User: A histidine lines a groove in the biliverdin-producing heme oxygenase of a Planctomycetales bacterium, and a phenylalanine from a 94-residue minibinder rests against it.

Target: MEPSQRLKVETCDAHHRLEVSLSIDELFATRASYAEFLRRLTGVQLPAEATVSAWLDDRLFASETRAEWLRCDLQWLLDEQPRVDLADFDWVTSASYAAGVAYVLEGAALGGRVLRQQAQQRLRFVDENGVRFFSGHGEATMTRWQQVRIWLDHNLCDNDQVDTATEAARRTFQIFQAALEGGL

Starting binder: MKKRKLSEKSKEKIVEVQKNMSPDEDLDVLVEKLEELIEELREDEKKDGVKLKKVSKEQIKEGIKKVKKLIGPDDDGFPFFGLVFQLLLSEARN

Modelled complex:
């Protein structure tokens, strides 16, 4: 079984628990509830991206700042930058841990198109206004996800590295869940 | 809005069913699995005083097709059924 497939199978429980903990009806009820959702997302996305970039020495992870799109969306919604409570990623102490974090961040981009459409329909956003983060990598989103899976399969070379990445991915899903459950 | 949160029992049931689903399965099979899950949740939530509307097979098919169109054909099922279910649950509540 390839490392990326092991990651999928062994973290699917944590992934599904995150998804069922959320309610589109609550998150997208008003522009205020949506902005609070984005503020909480920023608190995880920003430090998660930073730790991935710090540990993974590969062009695939070098320059993406989707957290900056969250800040752009918040600026557009609120005409200000709200305070953001940053999640702790200091436990990421190796490239294998960072690979698990990257798995979660890059996989989540796939679902963004669905959330983008829901936000636009329910909150009447037009074009990219308010939903730039959920555009993911645009038309390249699936291609980039495939590249990330290939990278994982090549760079997680033994069971210990896959075990470490799996634990990191599970913990990252749990960090997102804790951040998103606590304030609506 | 807060009264729309699912019980922990219902959340566990959704997680278990989704672990055993594949986006590559025949559409009619996916529709039947989701219809059964939603009906079980309707019965469970009814015991807690929460009424969920019935979701038609056509609504389920449209939810599946919408997510497949937006995510793409070669996805390994990463976030697929969670998102389909969120759309259908919203239909049942509204």
């Amino acid at each position: 079984m390839e490392p990326s497939q092991r990651l999928k199978v062994e973290t699917c429980d944590a992934h599904h628990r995150l998804e069922v903990s959320l309610s589109i009806d609550e998150l997208f009820a008003t522009r205020a509830s949506y902005a609070e959702f984005l503020r909480r997302l920023t608190g995880v996305q920003l430090p998660a991206e930073a730790t991935v970039s710090a540990w993974l020495d590969d062009r695939l992870f070098a320059s993406e700042t989707r957290a900056e799109w969250l800040r752009c969306d918040l600026q557009w919604l609120l005409d200000e930058q709200p305070r953001v409570d940053l999640a702790d990623f200091d436990w990421v102490t190796s490239a294998s841990y960072a690979a698990g974090v990257a798995y979660v961040l890059e996989g989540a981009a796939l679902g963004g198109r669905v959330l983008r459409q829901q936000a636009q329909q329910r909150l009447r956003f037009v074009d990219e206004n308010g939903v730039r983060f959920f555009s993911g990598h645009g038309e390249a989103t699936m291609t980039r996800w495939q590249q990330v899976r290939i990278w994982l399969d090549h760079n997680l070379c033994d069971n210990d590295q896959v075990d470490t990445a799996t634990e990191a991915a599970r913990r990252t899903f749990q960090i997102f869940q804790a951040a998103l459950e606590g304030g609506l | 809005m807060k009264k729309r949160k699912l019980s922990e029992k219902s959340k566990e049931k959704i997680v278990e069913v989704q672990k055993n689903m594949s986006p590559d399965e025949d559409l009619d099979v996916l529709v039947e699995k989701l219809e059964e899950l939603i009906e079980e949740l309707r019965e469970d939530e009814k015991k807690d005083g929460v009424k969920l509307k019935k979701v038609s097979k056509e609504q389920i098919k449209e939810g599946i097709k919408k997510v497949k169109k937006l995510i793409g054909p070669d996805d390994d099922g990463f976030p697929f059924f969670g998102l389909v279910f969120q759309l259908l649950l919203s239909e049942a509540r509204n």

How do the two fit together?

Expert: Every structure and effect here is a prediction, with no binding measurements behind it. The histidine is target H15, and the phenylalanine is F78, on a binder loop. Binder helix 1 runs along target D13, H16, R17 and V20, helix 3 meets target V114, and helix 4 lies between target E19 and Q118. Each step mutates the parent sequence, meaning the best design so far.

User: What happens with L83H and Q86P in helix 4? L83 lies against target G111, V114 and L115, while Q86 hydrogen-bonds to the target backbone at E19, L22 and I24.

Expert: The pair is predicted to impair binding and is dropped. H83 keeps only target G111, and P86 makes none of those bonds. Proline cannot donate hydrogen bonds and may strain the helix, though either mutation could be responsible.

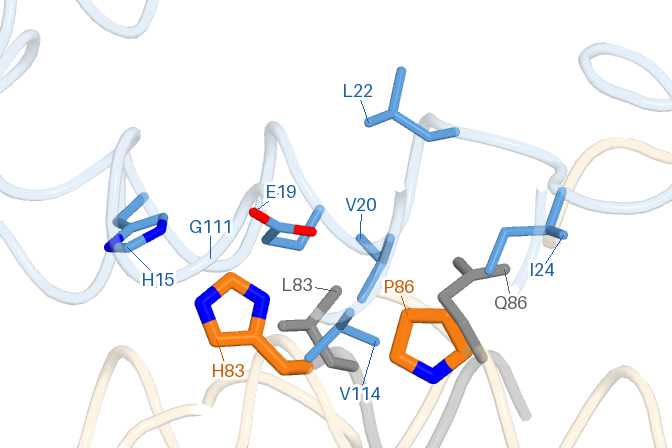
L83H and Q86P near target E19, I24, G111 and V114, with old side chains gray, new ones orange and target residues blue. The close-ups each come from a single predicted structure, whose polar contacts are dashed; only those that persist from model to model count as bonds in the text.

User: And K19Q with F78I? K19 touches target C12 and forms a salt bridge with D13. F78 nestles among target H15, Y103, G107, L110, W145 and F173.

Expert: This step is predicted to impair binding, so the parent sequence stays. Q19 hydrogen-bonds to target D13, while I78 reaches only target K8 and H15. Isoleucine probably underfills the ring's pocket, and the lost charge may matter too.

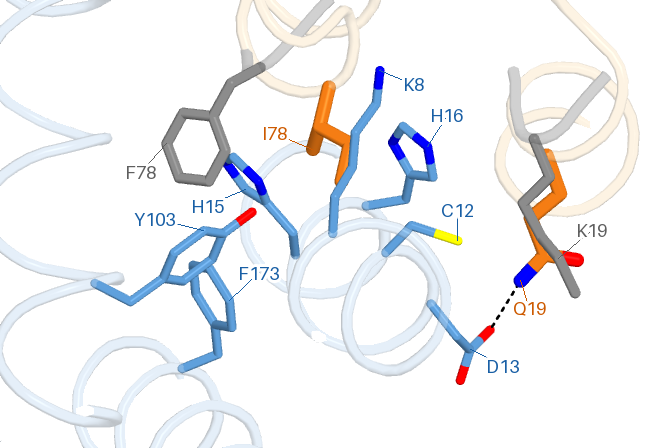
F78I and K19Q with target K8, D13, H15, Y103 and F173.

User: What about E35D in helix 2 and E91M in helix 4? Neither glutamate has a steady target contact.

Expert: Predicted binding is essentially unchanged, and the pair is not kept. Neither replacement engages the target, although binder D74 now touches target M142.

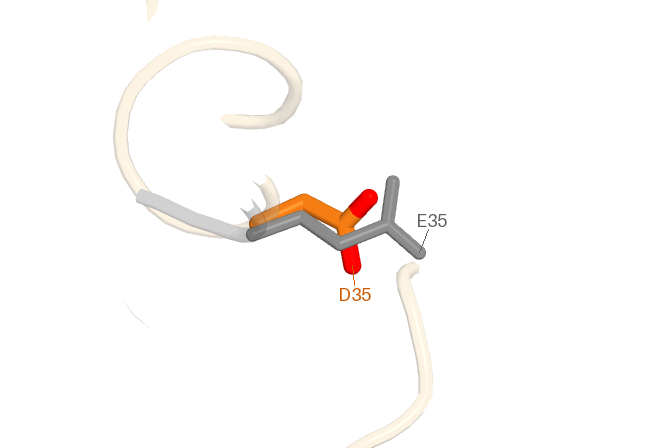
E35D, with no target residue close enough to draw.

User: Take the loop mutations R4K and D74S. R4 grazes target D25 and E26, and D74 brushes target Q146 and R149.

Expert: They leave predicted binding about level, and the parent sequence stands. Neither new residue holds a contact, and binder F78 loses target Y103. The original glancing contacts probably contribute little.

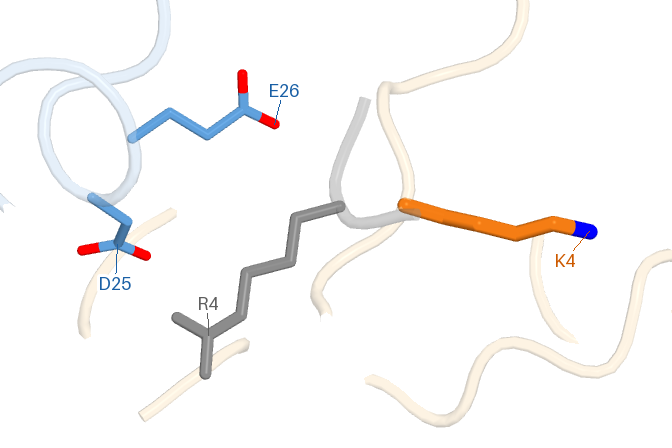
R4K beside target D25 and E26.

User: How do S10D and Q18L fare in helix 1? S10 has no lasting target contact, while Q18 leans on target H16 and hydrogen-bonds to it.

Expert: Together they are predicted to improve binding greatly, and both enter the parent sequence. L18 rests on target H16 without the hydrogen bond, and D10 stays free. Binder K11 gains a salt bridge to target E181, though binder E8 also nears that acid. Binder L83 gains a backbone hydrogen bond to target E19, while binder D76 loses its own to target K8. Leucine plausibly gives the histidine ring a better nonpolar partner, but its effect is not isolated.

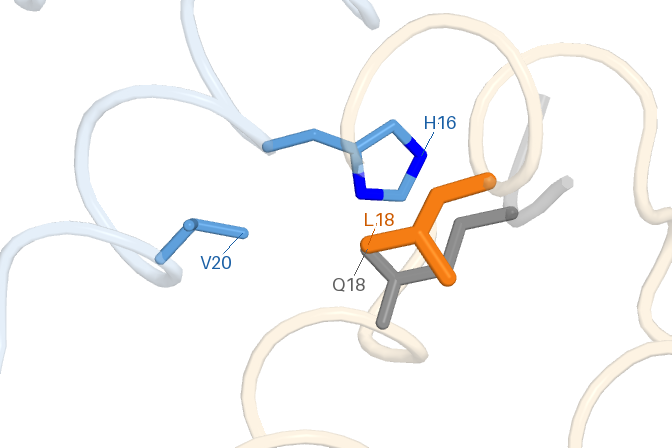
Q18L with target H16 and V20.

User: What of L70Y and R93P? L70 in helix 3 contacts target V114 and Q117, and R93 in helix 4 skims target D25.

Expert: These are predicted to impair binding and are discarded. Y70 keeps both neighbors and adds target R113, including a backbone hydrogen bond, while P93 grazes target Q121. However, binder I71 loses target V114, and binder S90 loses its bond to target D25. The ring may displace nearby packing, or proline may unsettle the helix end.

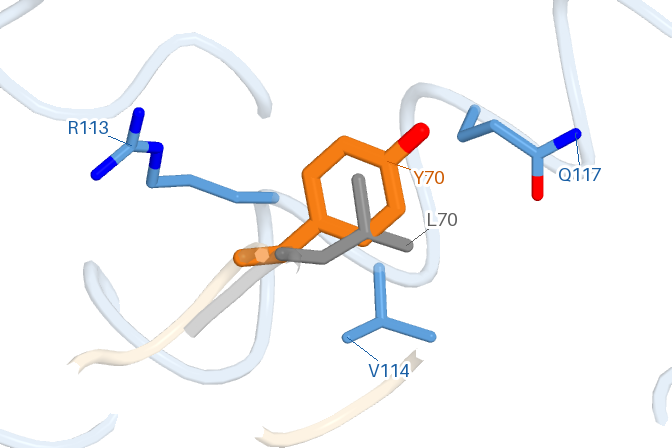
L70Y with target R113, V114 and Q117.

User: Suppose E91M comes with the loop mutation K51E. Neither original residue steadily touches the target.

Expert: That combination is predicted to improve binding, so both join the parent sequence. Neither new side chain engages the target, although binder D76 regains its backbone bond to target K8. The contacts offer no clear explanation. E91M with E35D is neutral in an earlier parent sequence, but that does not isolate K51E.

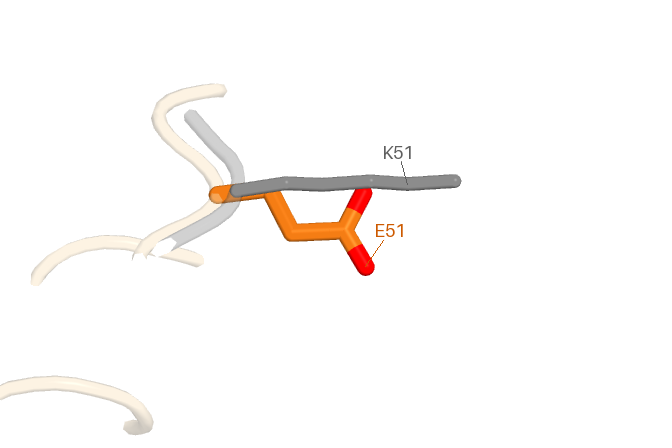
K51E, with no target residue within drawing distance.

User: And G82L with Q86H in helix 4? G82 makes a backbone hydrogen bond to target E19. Q86 bonds to the target backbone at E19, V20 and L22.

Expert: The prediction is that they impair binding severely, and neither is kept. The variant cannot be placed reliably, so its contacts are unknown. Leucine may crowd the space that glycine leaves, and histidine may not match glutamine's bonding geometry.

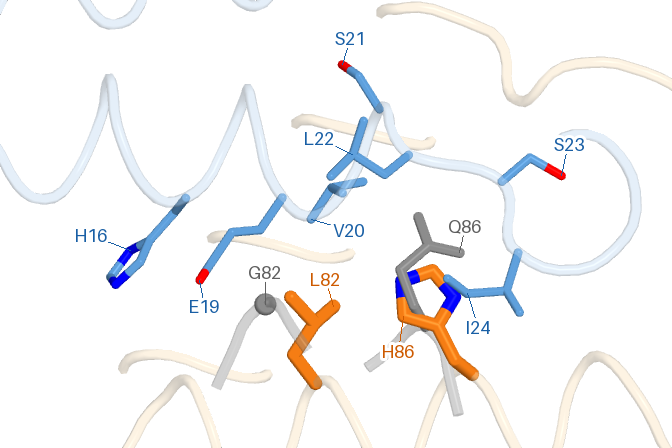
Q86H and G82L with target E19, V20, L22 and I24.

User: What do G72F and F85H do? G72, in a loop, just reaches target M142, and F85 in helix 4 covers target V20.

Expert: They are predicted to impair binding sharply, leaving the parent sequence in place. No dependable bound arrangement emerges, so reasons are tentative. The loop may need glycine's flexibility, or histidine may be too polar to cover the valine.

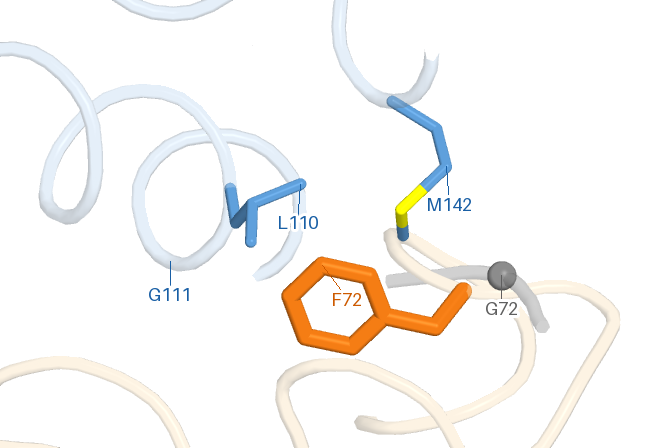
G72F laid onto the parent sequence's pose, with target L110, G111 and M142.

User: How about L83Y and Q86F? L83 contacts target E19, G111 and V114, and Q86 supplements its hydrogen bonds by touching target V20 and I24.

Expert: This aromatic pair is predicted to impair binding greatly and is rejected. Y83 keeps target G111 and V114 but loses E19. F86 meets target I24 and L115, yet its ring cannot replace the amide's hydrogen bonds. Nonpolar contact seems a poor substitute for that polar anchoring.

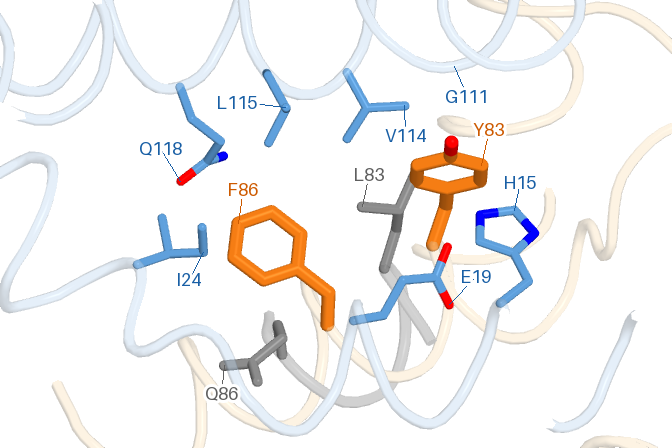
Q86F and L83Y with target E19, I24, G111, V114 and L115.

User: Consider L83D at that same site, together with D76E. In its loop, D76 touches target R149 and makes a backbone hydrogen bond to target K8.

Expert: Predicted to impair binding heavily, this step is not carried forward. E76 makes backbone bonds to target W145 and R149 instead. D83 still touches target V114 but puts a negative charge beside target E19. Repulsion and the cost of burying an acid are likely contributors.

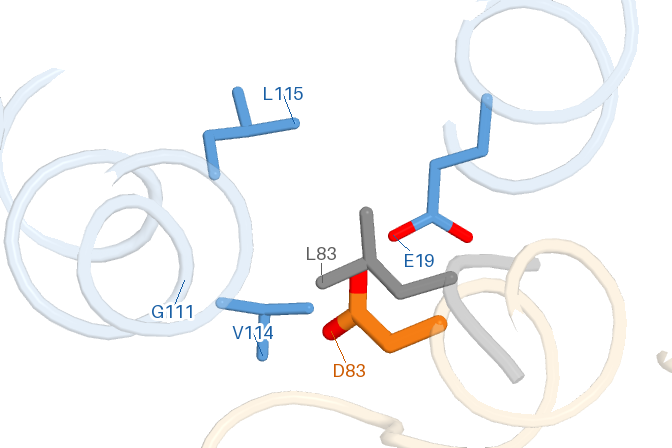
L83D with target E19, G111, V114 and L115.

User: What follows from E8K and V15I in helix 1? E8 forms a salt bridge with target R17 but sits near the like-charged target E181. V15 fits against target D13, H16 and R17.

Expert: The two are predicted to impair binding and are set aside. K8 finds no steady partner, I15 loses target D13, and binder K11 loses its bonds to target S21 and E181. Disrupting this network may cost more than relieving the repulsion gains.

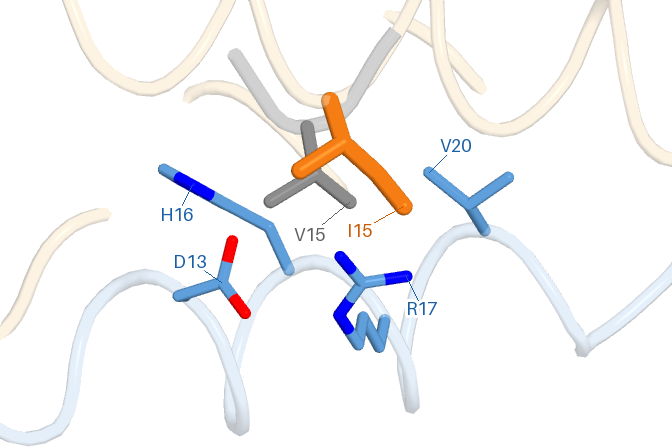
V15I with target D13, H16, R17 and V20.

User: And F81I with L87Y in helix 4? F81 only brushes target H16, whereas L87 sits against target I24 and Q118.

Expert: The parent sequence stays, because they are predicted to impair binding. I81 remains peripheral, and Y87 keeps target Q118 but loses I24. Binder F80 gains target L110 and G111 as binder F78 loses L110. Tyrosine may fit less well, or the loop may be rearranged unfavorably.

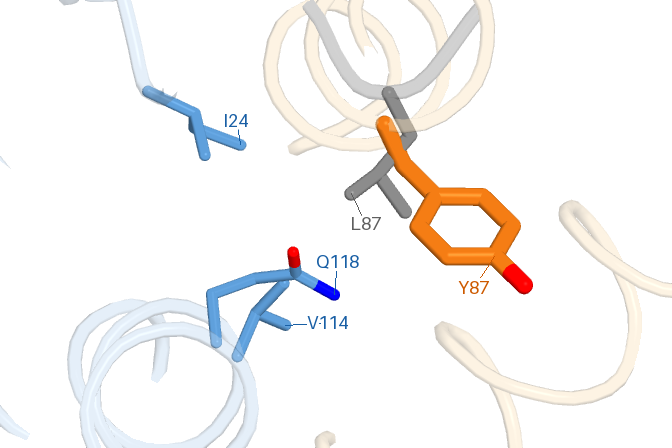
L87Y with target I24, V114 and Q118.

User: What if that leucine takes the mutation L87V, alongside F80W? F80, in the loop, lightly touches target H16 and E19.

Expert: This is also predicted to impair binding and is dropped. W80 grazes target E19, and V87 scarcely reaches target I24 and Q118. Valine is probably too short. Both replacements suggest that leucine's shape suits position 87, though each has a companion mutation.

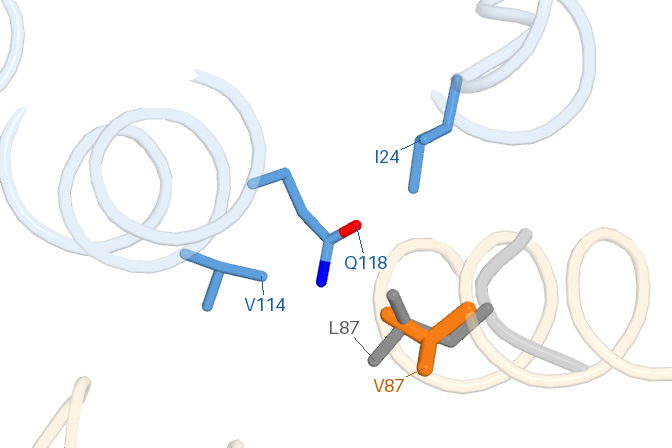
L87V with target I24, V114 and Q118.

User: How does V15I do with L83F? V15 meets target D13, H16 and R17, and L83 has its packing and its backbone bond to target E19.

Expert: These enlargements are predicted to impair binding, so neither stays. I15 keeps the same neighbors, and F83 adds target L115 but loses the backbone bond. Binder F85 and Q86 both stop packing against target V20. Extra bulk may push the surfaces out of register.

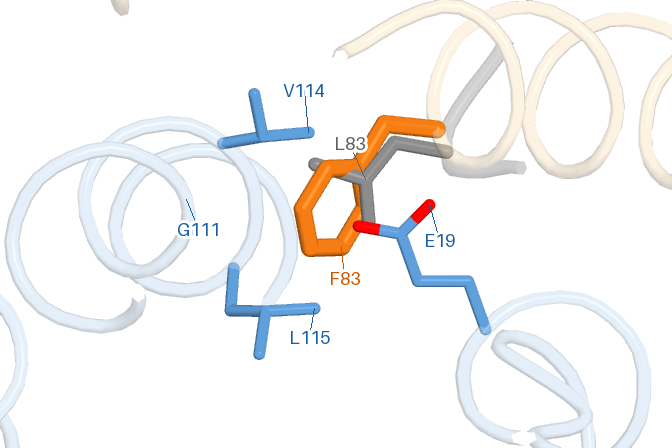
L83F with target E19, G111, V114 and L115.

User: What about K5M with G82L? K5, in a loop, forms a salt bridge with target E26, and G82 has its backbone bond to target E19.

Expert: They are predicted to impair binding strongly and are not adopted. M5 hardly reaches target E26, and L82 presses on target E19 and V20 without the bond. The binder shifts, and its L18 loses target H16. Both steps containing G82L point to a lack of room there, although neither isolates it.

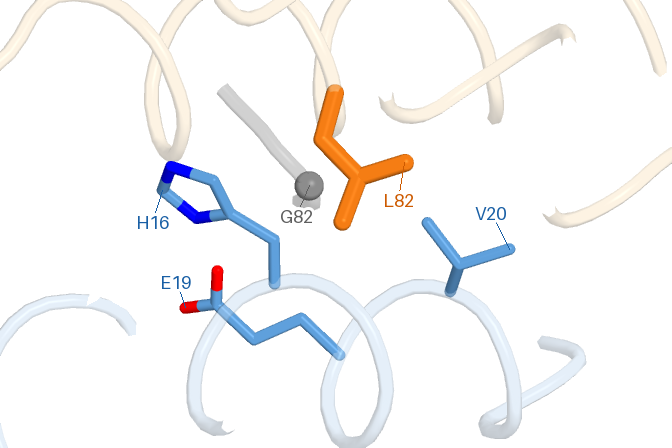
G82L with target H16, E19 and V20.

User: And E8Q with P79H? E8 pairs with target R17, and P79 in the loop rests on target K8 and H15.

Expert: The pair is predicted to impair binding, and the parent sequence holds. Q8 has no steady contact, while H79 keeps only target H15. Binder D76 gains a salt bridge to target K8 but loses target R149. Losing the pairing with target R17 may hurt, as with E8K, and proline may help shape the loop.

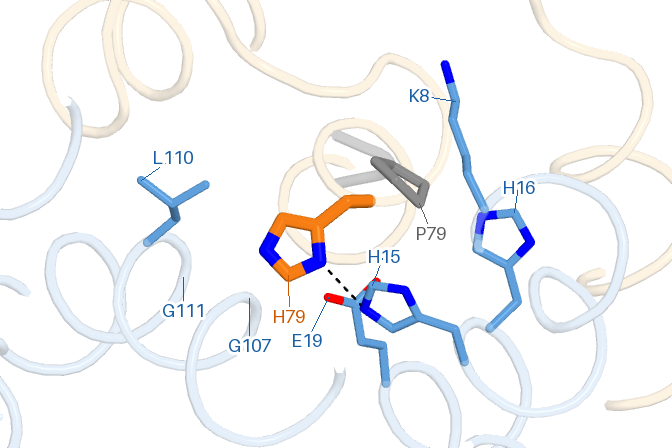
P79H with target K8, H15, H16 and L110.

User: Which design comes out best overall?

Expert: The one carrying S10D, Q18L, K51E and E91M. Together these are predicted to improve binding greatly over the start, with a confidently modelled interface.

Final binder: MKKRKLSEKDKEKIVEVLKNMSPDEDLDVLVEKLEELIEELREDEKKDGVELKKVSKEQIKEGIKKVKKLIGPDDDGFPFFGLVFQLLLSMARN

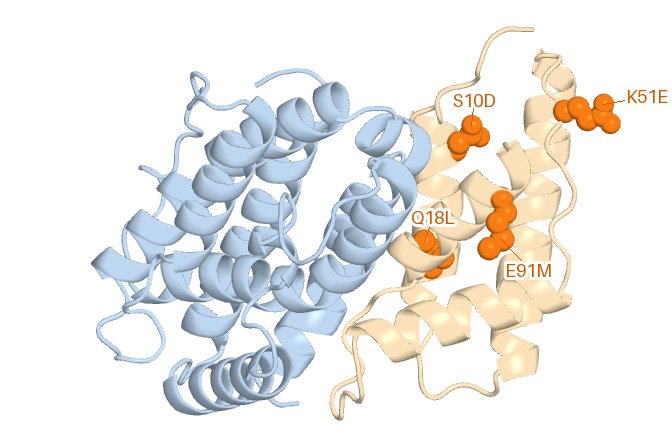
The whole final complex, with the target pale blue, the binder pale orange and side chains that differ from the start as orange spheres.

User: So what does this target want from a binder?

Expert: Because mutations come in pairs, preferences at single positions are inferences. The predictions favor nonpolar side chains of matched size: binder L18 on target H16, V15 beside it, and F85 on target V20. In the loop, they favor an aromatic F78 and a rigid P79 around target H15. Leucine suits binder positions 70 and 83, against target V114, and position 87, against target I24.

They also favor precise polar anchors: binder Q86 bonding to the target backbone, a small G82 next to target E19, and binder K5, E8 and K11 pairing with target E26, R17 and E181, respectively. They disfavor bulk at binder positions 82 and 83, an acid beside target E19, prolines in helix 4, and giving up the amide of binder Q86.